Student: A phenylalanine ring stands out in the mostly helical site on this target, a cyclic nucleotide-binding domain-containing protein from Alphaproteobacteria.

The target sequence: MIAIMSDLLFERFLELAEREQSLPAGSALFRMDDPVLSLFLVIAGELRLVRALPDGFLLTLQRAGSASILAEASLFADRYHCDALAGEESIVRAVPITRAMAVLENDRALASALLRHLAGEVHRTRTRAEILSLKSVAARVSAWIACNGGVLPPKGRWHHVASEIAVTPEAFYRELARRR

The starting minibinder, with two helices: MADIIEIQFMQNKQIARWLRRMLRKIDEEEKQDDGDGDDDDERRRENRDLREQIMKLLAELWR

Computed backbone of the complex, before any changes:
């Protein structure tokens, strides 16, 4: 469902995109507190939205690969609330916020697609906040598993999950090893 | 952790403002609707569906 809605939003916004930008791995597309003038479409590669916690942990808020919209919540903000970093060499295109909003206000189907996407984001964000309120690694891992179908993530995704629940990869690996 | 919750609360307020603006546009369109034509029936269904989606999301934002 969400992937289908993202495809419709992505294709429509792609028609409005103006500038293409190449990003080397590790470079920043934008930084926290930069003014929001554009939203971005990922054409190739992968970007991550990250927020530094007080202890220096980088919490991953979103991963966006090819054919994804990056930071769509920025439509409703004046300043970015996180950094956007390229995880690998990436290509993005910028859509001016004013153009994106105008299209959303005049296209019922596109507005409906955005509403469905936002409803999913609200649910995921609430779930993450609940997991982050838990104090132990074991509790956070159990909650993540329960919210994701009762299955462990594939080993290639373990560091991604650890970042989503603010647990170091080492602590995450130890907890999963304990459960075997 | 408190900072992330605070940011989300502020974003939810901006989303709610946009949703209320969309409801006003639907209300304005319905005031101008003369009620005839088959195309008007489909548009009325689309507006009802969109209104329902908006009301559902507003309720989720208040939780």

How should I read the results?

Tutor: All structures and binding outcomes here are computed rather than measured, however believable they seem. Each round makes replacements in the binder and compares the result with the reference, the best design so far.

Student: What happens with p.Leu50Glu and p.Leu57Ile?

Tutor: The model finds binding less likely. In helix 2, Leu50 rests against the target's Arg108, Ser112 and Leu115, and Leu57 against its Ala119. The variant cannot be placed reliably, so its contacts are unknown. Burying a charge beside target Leu115 may be costly, but isoleucine's different branching could also matter.

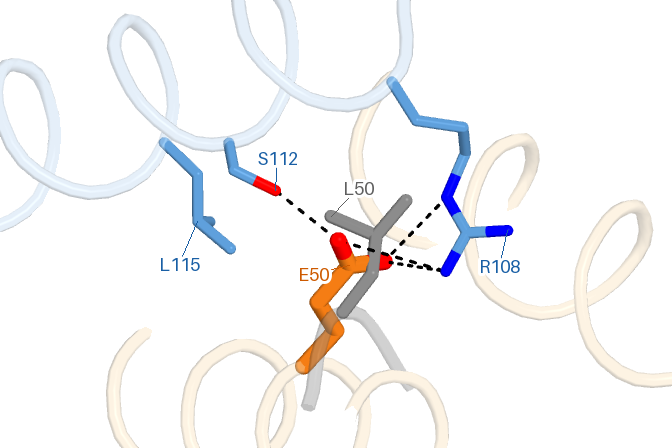
Position 50 with p.Leu50Glu near target Arg108, Ser112 and Leu115, with the old side chain gray, the new one orange and target residues blue. In every panel, a dashed line is a polar contact in that particular model; the discussion ignores those that don't recur across predictions.

Student: And p.Glu29Asp with p.Ile54Val?

Tutor: Predicted binding is essentially unchanged. In helix 1, Glu29 forms a salt bridge with target Arg108, which the shorter aspartate hardly reaches. In helix 2, Val54 sits more closely against target Leu115 than isoleucine does. These changes may offset each other, or both may matter little.

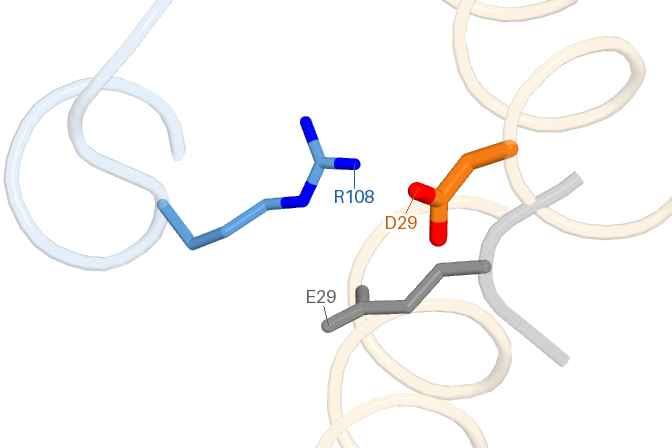
The replacement p.Glu29Asp beside target Arg108.

Student: What about p.Ile26Pro and p.Gln53Lys?

Tutor: That design is far less likely to bind, by the model. Ile26 only grazes target Arg108 and Gln53 hydrogen-bonds to target Ser112, while the variant has no dependable pose. Proline may disrupt helix 1, and lysine brings positive charge near target Arg116. Either could be responsible.

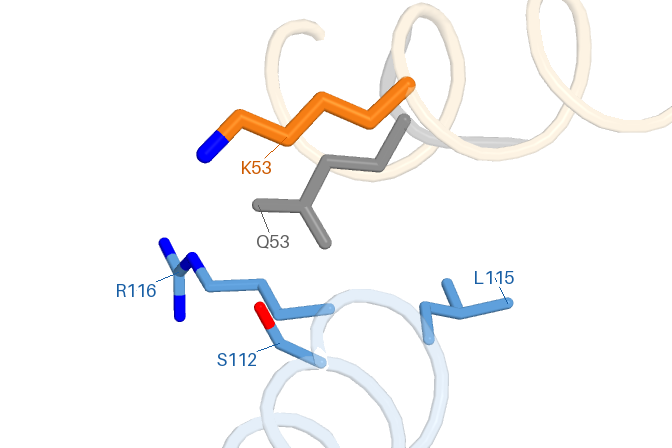
The replacement p.Gln53Lys, overlaid on the earlier design's pose, near target Ser112, Leu115 and Arg116.

Student: How do p.Gln8Glu and p.Asn47Asp fare?

Tutor: Binding is about as likely as before in the prediction. Glu8, in helix 1, lies against target Thr125 just as glutamine does. At position 47 in helix 2, a hydrogen bond to target Arg108 becomes a salt bridge. The charges match, but exposed ion pairs often gain little over contact with water.

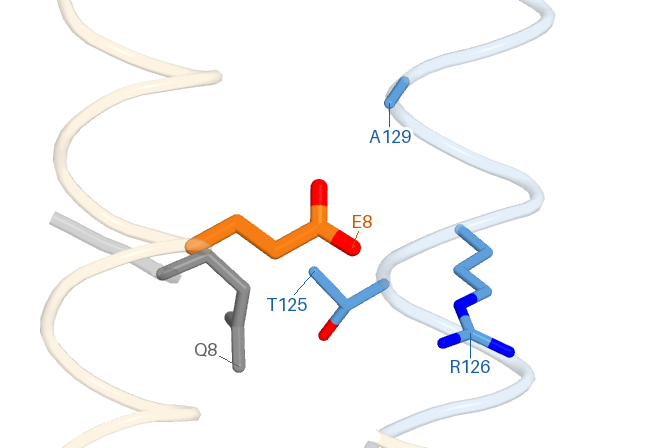
The replacement p.Gln8Glu near target Thr125, Arg126 and Ala129.

Student: What comes of p.Ile26Glu with p.Ile54Val?

Tutor: The computed likelihood of binding falls steeply. Ile26 and Ile54 only brush the target's Arg108 and Leu115 respectively, and the variant's placement is uncertain. Since Val54 is tolerated alongside Asp29, suspicion falls on Glu26. Both designs that lose Ile26 suffer badly, so it may support the binder's own fold.

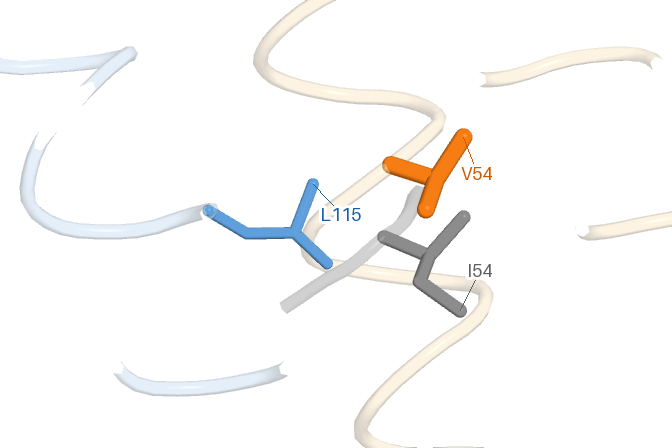
The replacement p.Ile54Val beside target Leu115.

Student: And p.Met1His with p.Ile15Glu?

Tutor: By the model, these make binding less likely. Met1, in the loop before helix 1, meets target Leu132, and Ile15 leans on that target phenylalanine, Phe76. No trustworthy pose emerges. Both replacements put polar groups at hydrophobic contacts, a plausible cost that cannot be assigned to either alone.

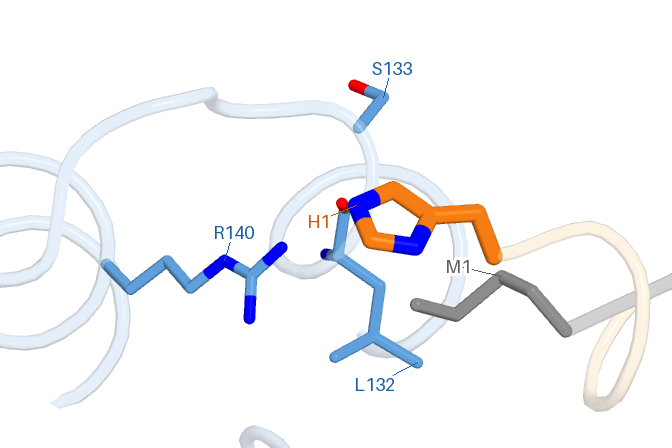
The replacement p.Met1His near target Leu132, Ser133 and Arg140.

Student: What does p.Glu29Asp do with p.Gln53Phe?

Tutor: The pair is predicted to be less likely to bind. The reference has Glu29 paired with target Arg108 and Gln53 bonded to target Ser112, but the variant's contacts are unresolved. Asp29 is tolerated alongside Val54, which points toward Phe53. Its ring cannot make that hydrogen bond and may be too bulky.

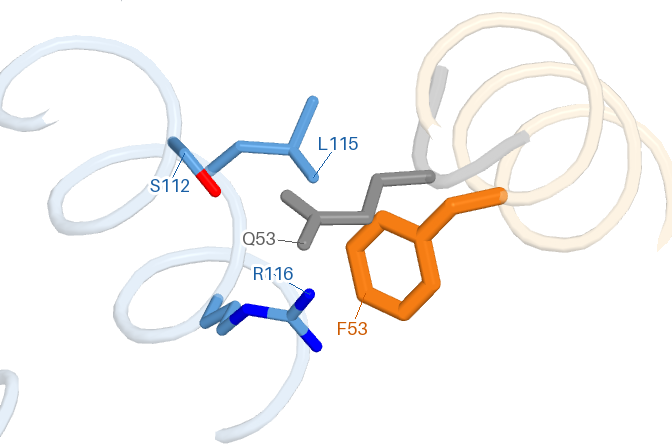
The replacement p.Gln53Phe near target Ser112, Leu115 and Arg116.

Student: How about p.Leu19Ala and p.Glu60Met?

Tutor: The modelled chance of binding holds steady. In helix 1, Ala19 loses leucine's faint contact with target Leu115. Late in helix 2, Glu60 has a backbone hydrogen bond with target Arg126, whereas Met60 lies on the target's Ala119 and Val122. Packing gained there may balance what is lost.

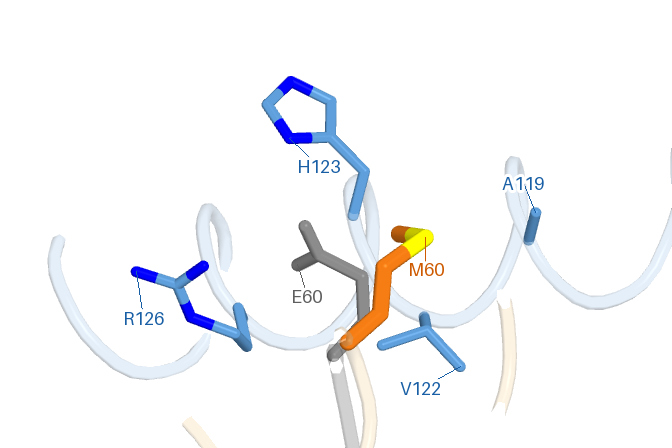
The replacement p.Glu60Met near target Ala119, Val122, His123 and Arg126.

Student: And p.Leu57Arg with p.Leu61Val?

Tutor: Binding becomes less likely, by the model. Leu57 covers target Ala119, and the binder's Leu61 just reaches target Val122. With no reliable pose for the variant, I can only infer that arginine's charge suits this hydrophobic patch poorly, or that valine, which is less suited to helices, weakens helix 2.

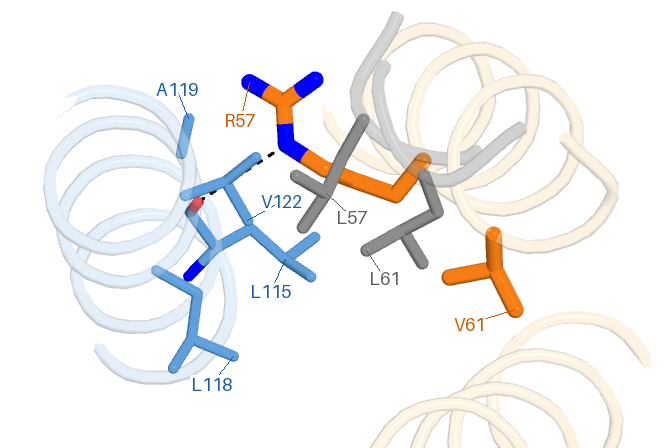
The replacements p.Leu57Arg and p.Leu61Val near target Leu115, Leu118, Ala119 and Val122.

Student: What happens with p.Leu57Tyr and p.Glu60Leu?

Tutor: This design is more likely to bind, by the model, and becomes the reference. Where Leu57 rests on target Ala119, Tyr57 spans Leu115, Leu118, Ala119 and Val122. Leu60 adds packing on the target's Ala119 and Val122 while keeping the backbone bond to Arg126. Elsewhere, the binder's Ile5, Leu19 and Met22 gain contacts, while Gln53 loses its hydrogen bond and Arg63 no longer sits near the like charge of target Arg126. Fuller coverage of the hydrophobic patch probably explains the gain, though the credit belongs to the pair.

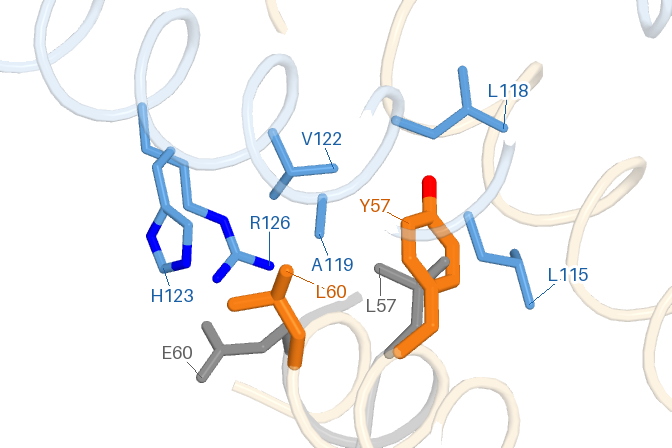
The replacements p.Leu57Tyr and p.Glu60Leu near target Leu115, Leu118, Ala119, Val122, His123 and Arg126.

Student: From that reference, what about p.Asn12Gly and p.Lys25Tyr?

Tutor: The model rates binding about equally likely, so neither is kept. Both sit in helix 1. Gly12 gives up asparagine's marginal contact with target Val122, and Tyr25 rests against target Glu105 where lysine forms a salt bridge. That bridge seems dispensable, perhaps because binder Arg21 can pair with the same glutamate.

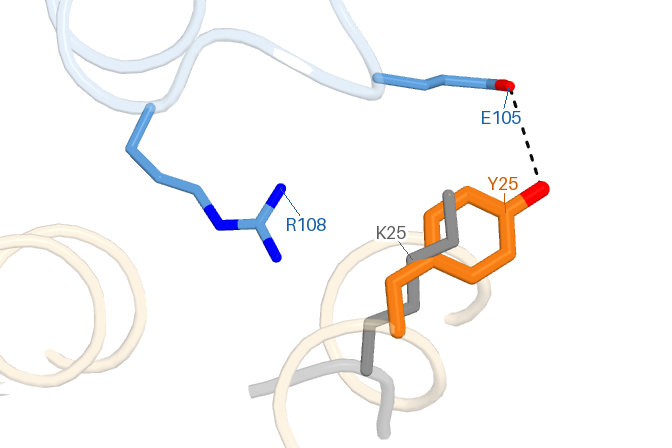
The replacement p.Lys25Tyr near target Glu105 and Arg108.

Student: And p.Trp18Phe with p.Leu61Val?

Tutor: Predicted binding is less likely. In helix 1, Trp18 nestles against the target's Phe76, Met101 and Leu104; Phe18 keeps those contacts and adds Glu105. Binder position 61 stays peripheral, while Arg43 and Glu46 lose touch with target Arg108. The contacts offer no clear explanation. The smaller ring may fill the space less well, but Val61 appears in two weaker designs and is also suspect.

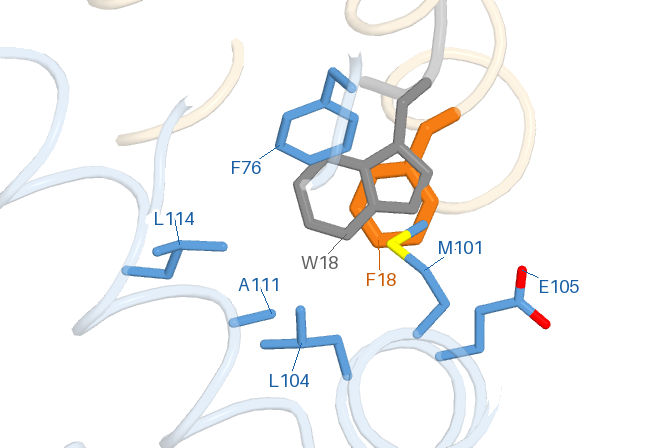
The replacement p.Trp18Phe near target Phe76, Met101, Leu104, Glu105, Ala111 and Leu114.

Student: What do p.Ile4Leu and p.Ile5Leu do?

Tutor: They make the design more likely to bind, by the model, and both join the reference. Early in helix 1, Leu4 still only skims the target, leaving its Arg51 and approaching Arg128 and Leu132. Leu5 keeps isoleucine's contact with target Ala129 and adds Arg126. That extra reach may help, as may leucine's greater preference for helices.

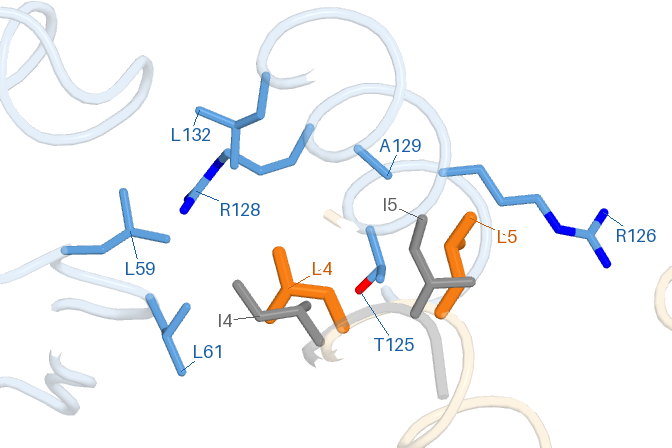
The replacements p.Ile4Leu and p.Ile5Leu near target Leu59, Leu61, Thr125, Arg126, Arg128, Ala129 and Leu132.

Student: How about p.Ala2Leu with p.Glu29Asp?

Tutor: The predicted chance of binding hardly moves, and the reference stands. Neither residue at position 2 keeps a lasting target contact, and either acid at 29 now only grazes target Arg108. Binder Asp3 gains a salt bridge to target Arg51 and binder Arg43 loses packing on Arg108, with no evident net effect.

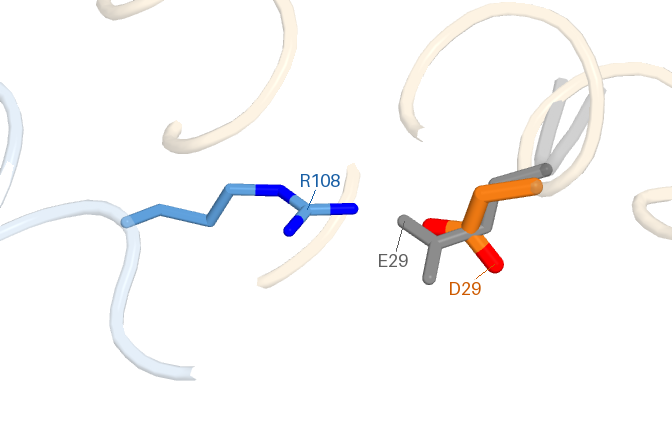
The replacement p.Glu29Asp beside target Arg108.

Student: And p.Gln11Leu with p.Leu60Tyr?

Tutor: That variant is less likely to bind, by the model. In helix 1, Leu11 settles on target Phe76, which glutamine only brushes. However, Leu60 contacts the target's Ala119, Val122, His123 and Arg126, and Tyr60 retains only Val122. Binder Tyr57 also loses Val122, and contacts shift around Ile15 and Trp18. A second large ring may crowd the patch, though Leu11 could contribute.

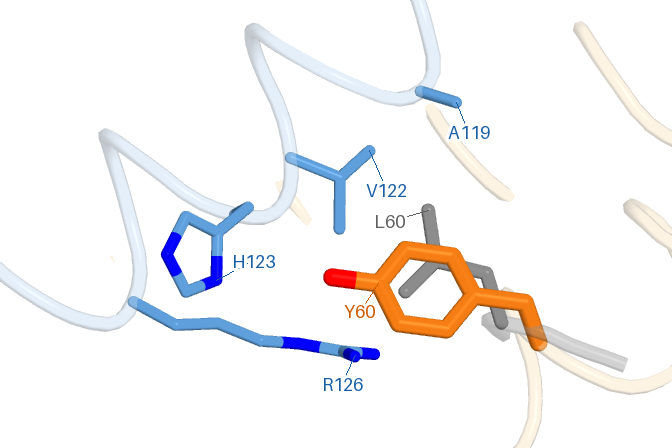
The replacement p.Leu60Tyr near target Ala119, Val122, His123 and Arg126.

Student: Which design is best overall?

Tutor: The one carrying p.Ile4Leu, p.Ile5Leu, p.Leu57Tyr and p.Glu60Leu. By the model, it is far more likely to bind than the starting design, and its interface is confidently predicted.

Its sequence: MADLLEIQFMQNKQIARWLRRMLRKIDEEEKQDDGDGDDDDERRRENRDLREQIMKYLALLWR

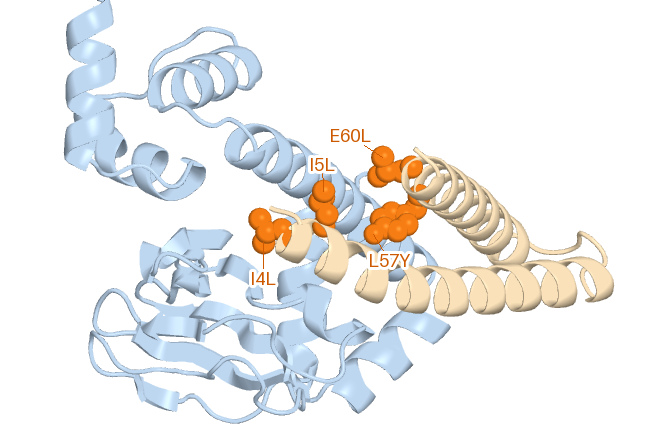
The whole final complex, with the target pale blue, the binder pale orange and side chains that differ from the start as orange spheres.

Student: So what does this target want from a binder?

Tutor: The predictions favor well-fitted hydrophobic coverage. The target's Leu115, Leu118, Ala119 and Val122 suit tyrosine at binder position 57 together with leucine at 60. Leucines at 4 and 5 are favored near the target's Arg126, Ala129 and Leu132. The best design also keeps Ile15 and Trp18 on target Phe76, and Leu50 against the target's Arg108 and Ala111.

Polar partners complete the interface, with binder Arg21 and Lys25 at target Glu105, Asn47 at Arg108, and Asp49 at Ser112 and Arg116, although the rounds adding or removing a salt bridge often change little. Since the replacements come in pairs, the warnings are inferences. The predictions favor keeping Ile26, Gln53 and the binder's Leu61, and avoiding charges at 15, 50 and 57, a smaller ring at 18, and a bulky ring at 60 beside Tyr57.